Designing a minibinder against a Frankia PemK/MazF toxin

The target was a type II toxin-antitoxin system PemK/MazF family toxin from Frankia sp. CiP3, or possibly one domain of it: MTPGEVLLVDLEPVTGNEQGGLRPAVVISNTGYDQLVAGRLLVVCPITSRDRELAHHVPVTRAPTHRLNRPSWVMCEQPRTISSRRVNRSLGTLTPADVDRVATVVHRLLHRG

The starting design was a helical minibinder of 77 residues: SEEEDRKYVEKIVKEALKELKKAKSVKEAKKIFYKYLKKFKNDKKLITLFLETFGEKISNHSKMSLAFLSIIEKLSQ

Predicted starting complex, target first:
């Protein structure tokens, strides 16, 4: 799995108000991460169809490379670690520009620690 | 043995999670995680097993997932 791939994934309910069930999400873990965990884990950011006007929610550009058919936002502050077994199917890939925006926001959050 | 390694790792993961659930920031979670990671003294087999077991257990915690991603990216360099 490569960064920017949009997947339909089975997310477990989390503490608080985070969603469970089959939901779209974008891969943010890179090839080095994948090799280290022997392909068993990936890190994803959930995608929502609700505009909450949050700085860490990156709007998704509509494109033929993915099947997000509704206005969508990447919730960069809510990364989830999931087993690769939870992946239902691919919905395509974000545009390169959107992948860069997501990576930038996630990188900023990692450094604010 | 593999079974002994798995039991040891599961014990350490359980202890780490108990402490991590009390963490109030990504920075604090990272410090706790590194403390537990040091218990494996650079044994790559145990570290890999720990990461797999821990990753499965933290899937519902955004703060811990972010801390874990940060640690893995550092270790993969």
């Amino acid at each position: 799995m490569t960064p920017g791939e949009v997947l339909l994934v089975d997310l477990e309910p989390v503490t608080g108000n985070e969603q469970g069930g089959l939901r779209p999400a974008v891969v943010i873990s890179n090839t080095g991460y994948d090799q280290l965990v022997a392909g068993r884990l990936l890190v994803v950011c959930p995608i929502t169809s609700r505009d909450r006007e949050l700085a860490h929610h990156v709007p998704v550009t509509r494109a033929p490379t993915h099947r997000l058919n509704r206005p969508s936002w990447v919730m960069c502050e809510q990364p989830r670690t999931i087993s690769s077994r939870r992946v239902n199917r691919s919905l395509g890939t974000l545009t390169p520009a959107d992948v860069d925006r997501v990576a930038t926001v996630v990188h900023r959050l990692l450094h604010r620690g | 043995s593999e079974e002994e390694d798995r039991k040891y790792v599961e014990k350490i993961v359980k202890e780490a999670l108990k402490e991590l659930k009390k963490a109030k920031s990504v920075k604090e979670a990272k410090k706790i995680f590194y403390k537990y990671l040091k218990k494996f003294k650079n044994d790559k087999k145990l570290i890999t097993l720990f990461l797999e077991t821990f990753g499965e257990k933290i899937s519902n915690h955004s703060k811990m997932s972010l801390a874990f991603l940060s640690i893995i990216e550092k270790l993969s360099q």

The site on the target included a helix carrying Tyr33, Leu36 and Val37, strand residues Leu41 and Val43, the stretch from Pro79 to Thr81, and another helix carrying Leu109 and Leu110. All the structures and outcomes here came from a computational model, and none has been tested in the laboratory. Each mutant was made from the best design so far, the incumbent, and compared with it.

The first mutant, Leu66→Phe/Glu73→Asp, ranked about the same as the start. Both mutations lay in the binder's fourth helix, one enlarging a hydrophobic side chain and the other shortening an acidic one. Neither the starting design nor the mutant could be placed reliably on the target, so the start remained the incumbent.

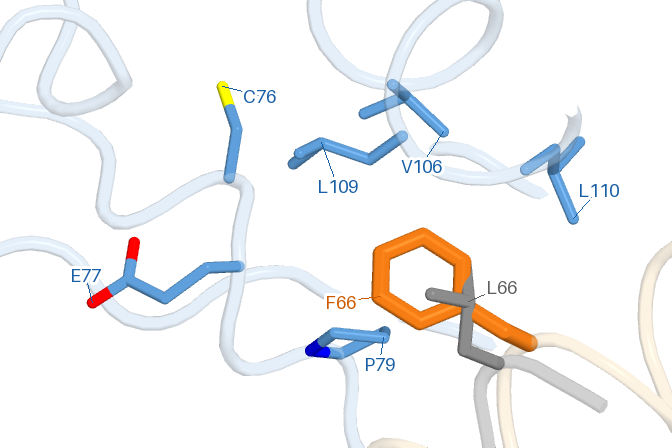
Leu66→Phe, with the old side chain in gray, the new one in orange, and target residues including Pro79, Leu109 and Leu110 in blue. Only one of the repeated predictions is pictured each time, with dashes for its possible hydrogen bonds; the discussion ignores those that don't recur across predictions.

Leu51→Lys, in the binder's third helix, ranked worse and was dropped. It put a positive charge where a hydrophobic side chain had been. The binding mode was uncertain before and after, so no particular contact could be blamed.

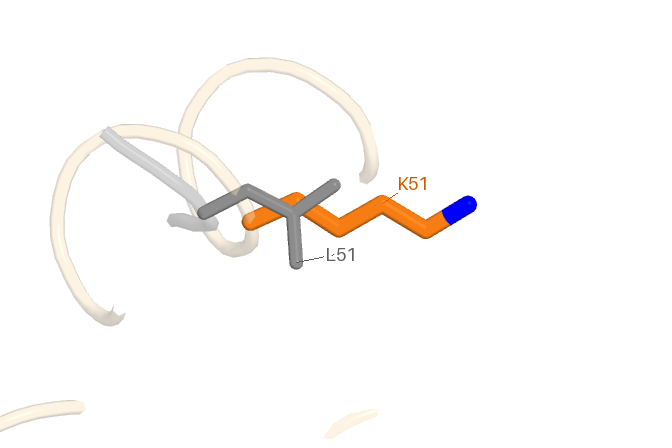
Leu51→Lys, with the old binder laid onto the new pose and no target residue close enough to draw.

Leu51→His was predicted to be deleterious as well, again without a dependable pose. Since lysine and histidine are both more polar than leucine, one possible reading was that this position preferred a nonpolar side chain.

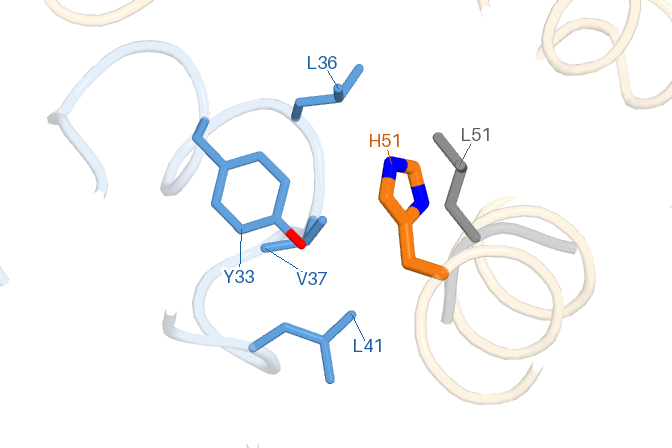
Leu51→His, shown with target residues Tyr33, Leu36, Val37 and Leu41.

Glu56→Phe/Leu66→Phe was predicted to be neutral and was not kept. Adding an aromatic ring to each of the third and fourth helices offered more hydrophobic surface, but did not settle where the binder sat.

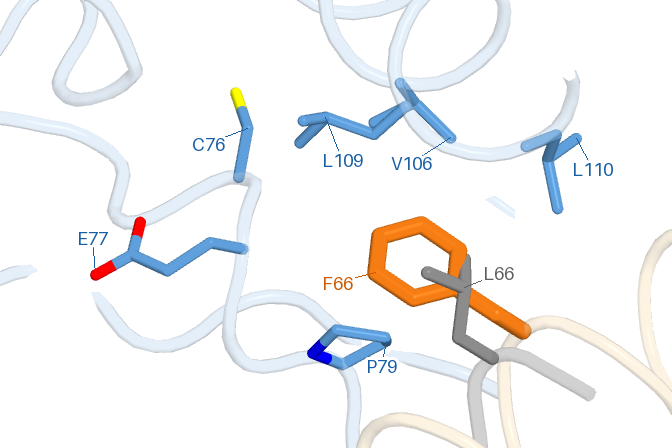
Leu66→Phe, shown with target residues including Pro79, Val106, Leu109 and Leu110.

With Asn60→Val, the ranking hardly moved. A branched hydrophobic side chain replaced an amide in the loop between the binder's third and fourth helices, and the pose stayed unresolved.

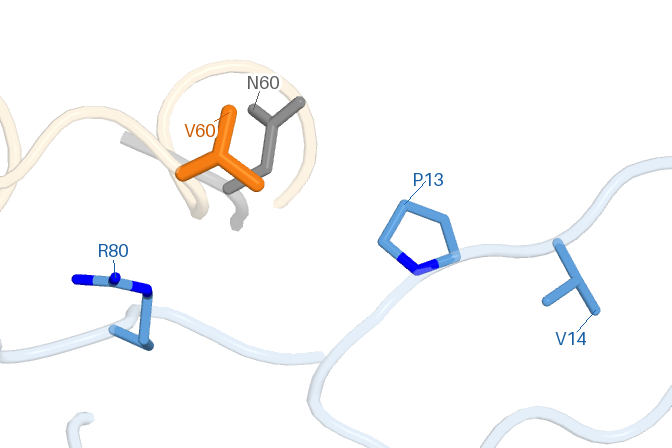
Asn60→Val, shown with target residues Pro13, Val14 and Arg80.

Leu51→Val/Glu52→Gln ranked level with the start, which was still the incumbent. The pair shortened one side chain of the third helix and removed the charge from its neighbor, without yielding a trustworthy pose. Position 51 stayed nonpolar, so the result was at least compatible with the earlier reading.

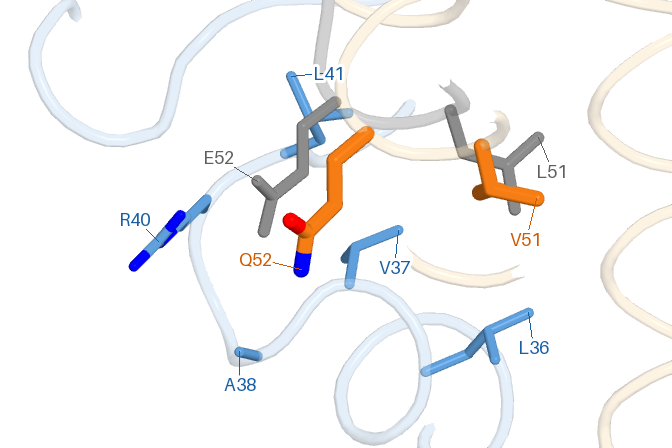
Leu51→Val/Glu52→Gln, shown with target residues including Leu36, Val37 and Arg40.

Asn60→His/Ser65→Val ranked better and became the incumbent. The binder now had a well-defined pose. Its Val65, in the fourth helix, lay against target Pro79, Arg80 and Thr81, while its His60 rested on Arg80 and hydrogen-bonded to it. Trading a hydroxyl for a compact nonpolar group plausibly suited the surface beside the proline ring, but neither mutation was tested alone, so the credit belonged to the pair.

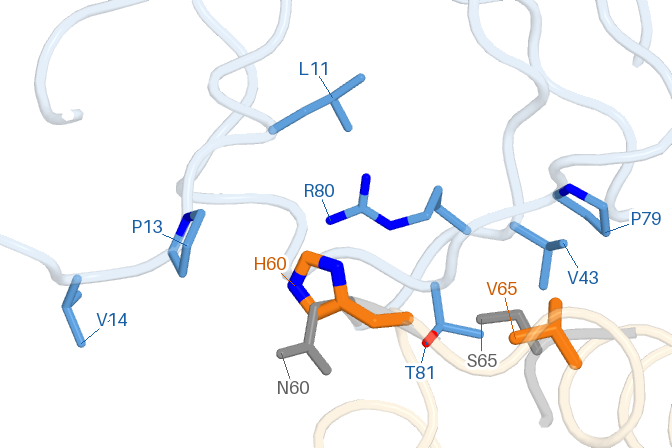
Asn60→His/Ser65→Val, shown with target residues including Val14, Pro79, Arg80 and Thr81.

Glu52→Phe left predicted affinity about where it was and was not carried forward. The binder's glutamate had formed a salt bridge with target Arg40, and the phenyl ring kept contact with that arginine without pairing charges. Meanwhile, binder His60 left target Arg80 for Val14. The salt bridge therefore seemed replaceable.

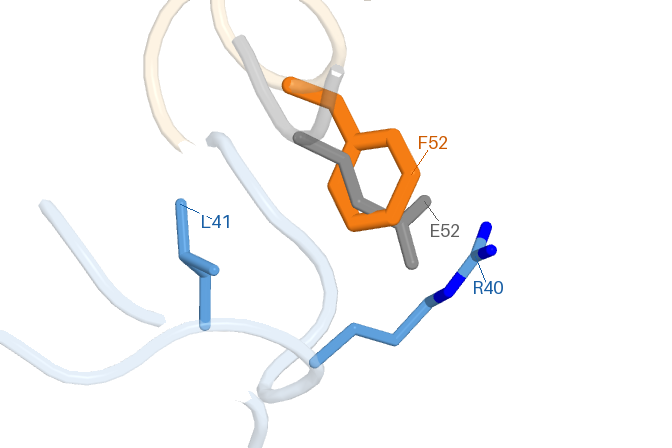
Glu52→Phe, shown with target residues Arg40 and Leu41.

The Val65→Leu mutant was predicted to bind more weakly. Valine had fitted against target Pro79, Arg80 and Thr81, whereas with leucine the binder could no longer be placed with confidence. Leucine is also hydrophobic, but it is longer and branches farther from the backbone, which suggested that shape mattered here. Valine stayed.

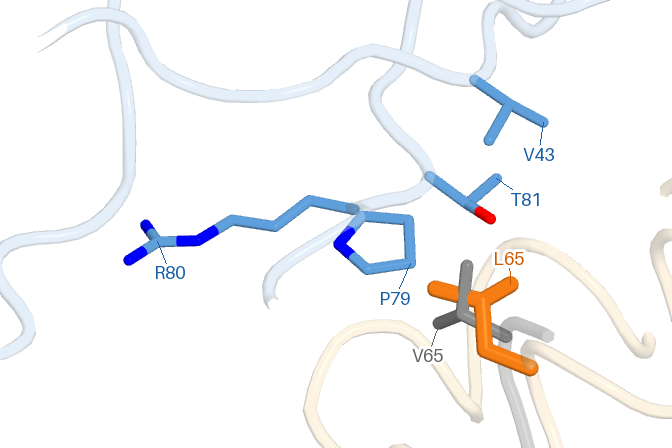
Val65→Leu, shown with target residues Val43, Pro79, Arg80 and Thr81.

Val26→His, in the binder's second helix, ranked far better and was adopted. The valine had only grazed target Leu110, and the histidine made no consistent contact with the target. Elsewhere, binder Leu69 gained contact with target Ser29, binder Glu73 settled against target Asn30 and hydrogen-bonded to its backbone, and binder His60 lost its hold on target Arg80. The mutation may have altered how the fourth helix was seated, but the contacts at position 26 did not explain so large a gain.

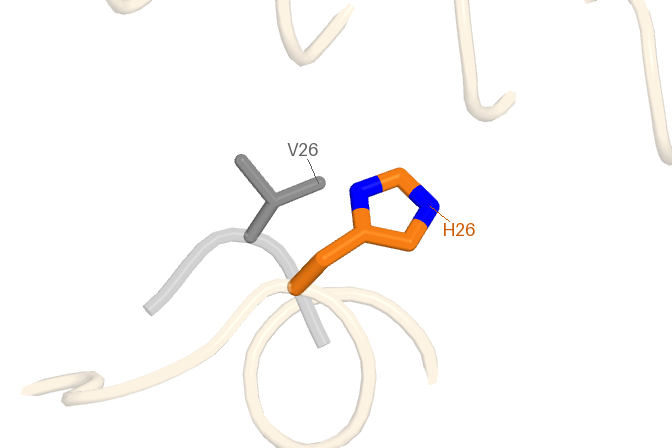
Val26→His, with the old binder superimposed on the new pose and no target residue near enough to show.

Thr48→Gln was predicted to be neutral, so threonine remained. From the third helix, the threonine had leaned on target Val37, while the longer glutamine only brushed Gln35, Leu36 and Ala38. This part of the interface apparently tolerated a looser fit.

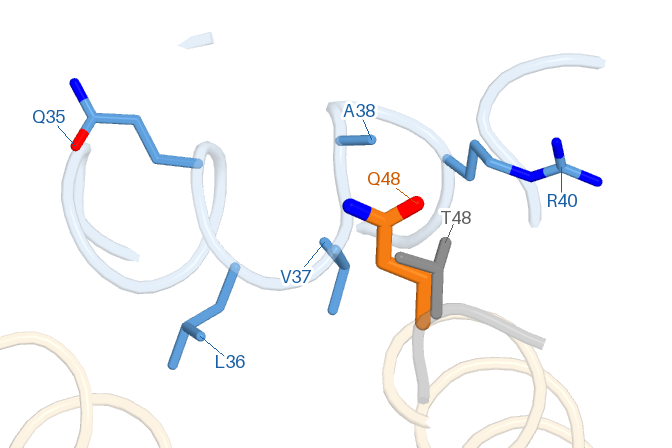
Thr48→Gln, shown with target residues Gln35, Leu36, Val37, Ala38 and Arg40.

With Phe68→Tyr, predicted affinity fell, and the incumbent stood. The phenylalanine, in the fourth helix, had nestled among target Tyr33, Leu41 and Thr81. Tyrosine added a hydrogen bond to Tyr33 but lost Leu41. Binder Ser59 also lost hydrogen bonds to target Arg80 and the Thr81 backbone, and binder Leu69 parted from target Ser29. Accommodating the hydroxyl in these largely nonpolar surroundings probably cost more than its new bond returned.

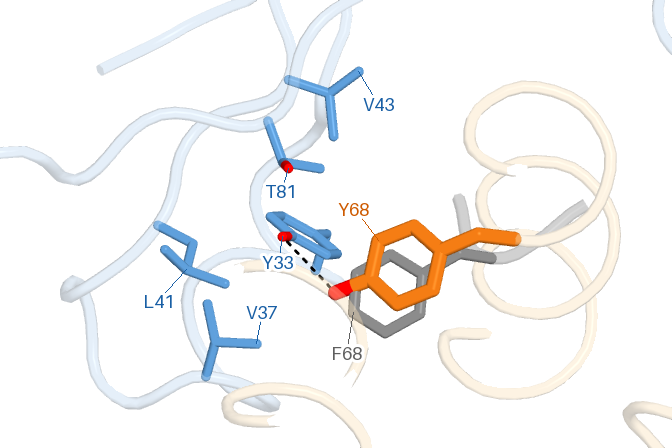
Phe68→Tyr, shown with target residues including Tyr33, Leu41 and Thr81.

Ser76→Ala was predicted to stabilize the complex and was carried forward. Near the end of the fourth helix, the serine had touched target Gly32 and Leu36, while in this comparison alanine touched only Gly32. No new contact accounted for the gain. Alanine's greater helix propensity may have helped, as may the fit of a small methyl group against a glycine.

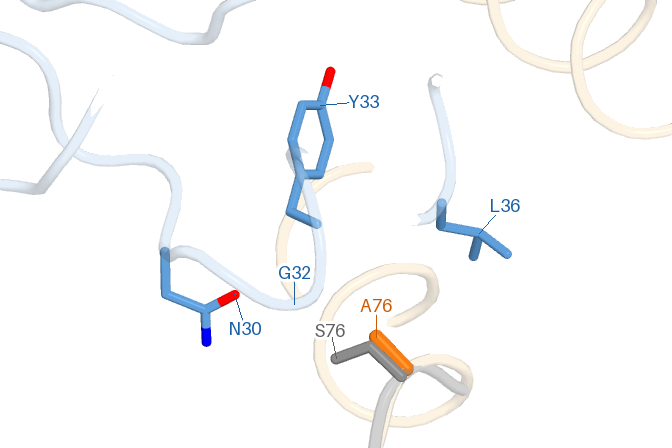
Ser76→Ala, shown with target residues Asn30, Gly32, Tyr33 and Leu36.

Ser59→Leu/Leu66→Lys ranked far worse and was discarded. In the incumbent, Ser59 in the binder's loop had hydrogen-bonded to target Arg80 and Thr81, and binder Leu66 had covered target Pro79, Leu109 and Leu110. The mutant had no reliable pose at all. Removing the hydroxyl or bringing a charge to that hydrophobic patch could each have done the damage, and their effects could not be separated.

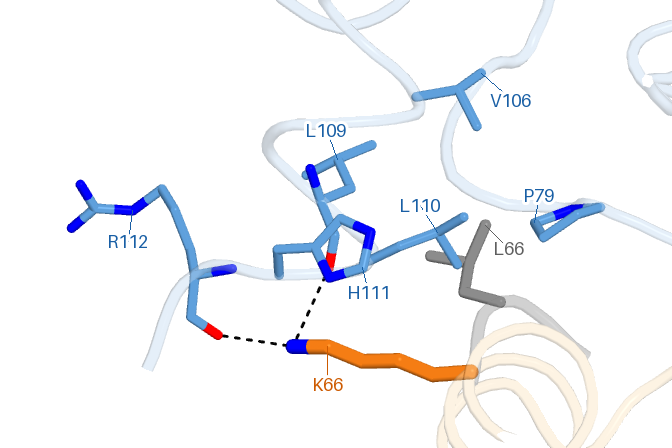
Leu66→Lys, shown with target residues including Pro79, Leu109, Leu110 and Arg112.

Leu51→Phe/Leu69→Asn was predicted to be strongly deleterious and was set aside. At binder position 51, phenylalanine kept leucine's contacts with target Leu36 and Val37. At position 69, leucine had reached target Ile28, Ser29, Tyr33 and Val43, but asparagine retained only Val43. Binder Gly55 and Ser59 also lost hydrogen bonds to target Thr81, and binder Val65 lost contact with it. The polar amide in a mostly hydrophobic pocket looked the likelier cause, although the bulkier ring could have contributed.

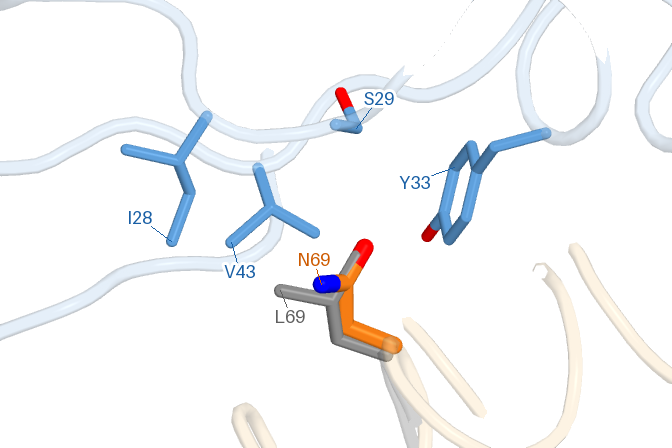
Leu69→Asn, shown with target residues Ile28, Ser29, Tyr33 and Val43.

For Ser59→Ala/Val65→Ile, predicted affinity fell sharply, and neither mutation was kept. Alanine made none of the serine's hydrogen bonds and merely skimmed target Pro79, Arg80 and Thr81. Isoleucine kept valine's partners, yet farther along the helix, binder Phe68, Leu69 and Ile72 lost target Leu41, Tyr33 and Leu36, respectively. The loop may have lost its anchor, the extra bulk may have lifted the helix, or both.

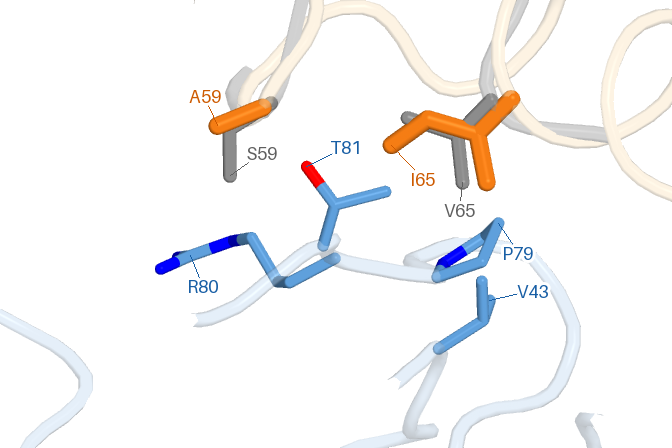
Ser59→Ala/Val65→Ile, shown with target residues Val43, Pro79, Arg80 and Thr81.

The Glu52→Ile/Leu75→Met mutant was predicted to bind more tightly and took over as incumbent. Binder Ile52 gave up the salt bridge but still lay against target Arg40, and it also reached Val37. Binder Met75, in the fourth helix, touched target Leu36 as leucine had. The added nonpolar contact with Val37, which phenylalanine at position 52 had not made, offered a plausible explanation, though methionine's share remained unknown.

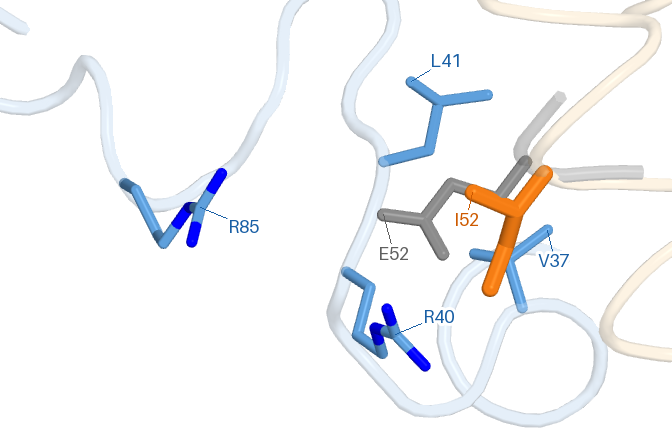
Glu52→Ile, shown with target residues Val37, Arg40, Leu41 and Arg85.

Lys31→Glu ranked about the same and was not retained. This charge reversal lay in the binder's second helix, where neither side chain engaged the target consistently. Binder Met75 lost its contact with target Leu36 at no evident cost.

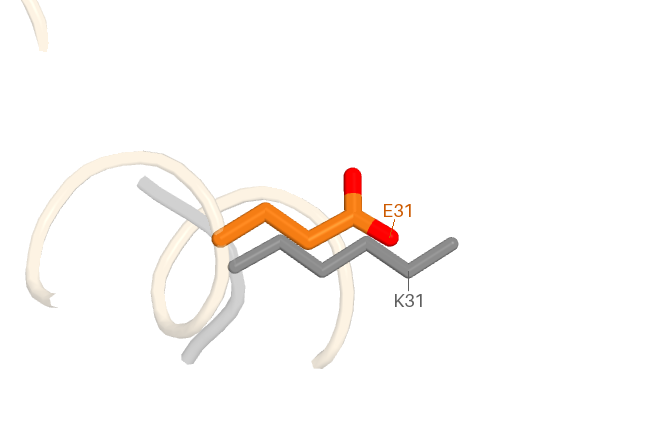
Lys31→Glu, with no target residue close enough to draw.

The best design overall carried Val26→His/Glu52→Ile/Asn60→His/Ser65→Val/Leu75→Met/Ser76→Ala. It ranked far better than the start and had a confidently predicted interface.

Its sequence was: SEEEDRKYVEKIVKEALKELKKAKSHKEAKKIFYKYLKKFKNDKKLITLFLITFGEKISHHSKMVLAFLSIIEKMAQ

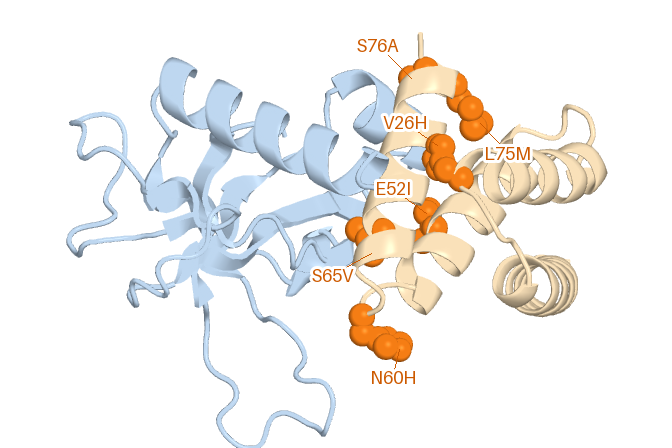
The whole final complex, with the target in pale blue, the binder in pale orange and the side chains that differ from the start as orange spheres.

So what did this target want from a binder? The predictions favored a largely nonpolar face on the fourth helix, with side chains of particular sizes. That meant a compact Val65 against target Pro79 to Thr81, Leu66 over target Pro79, Leu109 and Leu110, Phe68 against target Tyr33 and Leu41, and Leu69 among target Ile28, Tyr33 and Val43. Binder Ile72 and Met75 extended that face over target Leu36, and a small Ala76 met target Gly32 and, in the final model, Leu36 too. From the third helix, nonpolar Leu51 and Ile52 covered target Leu36, Val37 and Arg40.

Around that core, the favored design made hydrogen bonds involving backbone atoms, from binder Thr48 to target Leu36, Gly55 to Thr81, Ser59 to Arg80, Ser62 to Glu77, and Glu73 to Asn30. The predictions also favored histidine over valine at binder position 26, for no reason visible in its own contacts, and did not require a salt bridge to target Arg40.

On the binder, they disfavored lysine or histidine at position 51, leucine at 65 and tyrosine at 68. Less certainly, because these mutations came in pairs, they also argued against replacing Ser59, placing isoleucine at 65, or putting a charged or polar side chain at 66 or 69.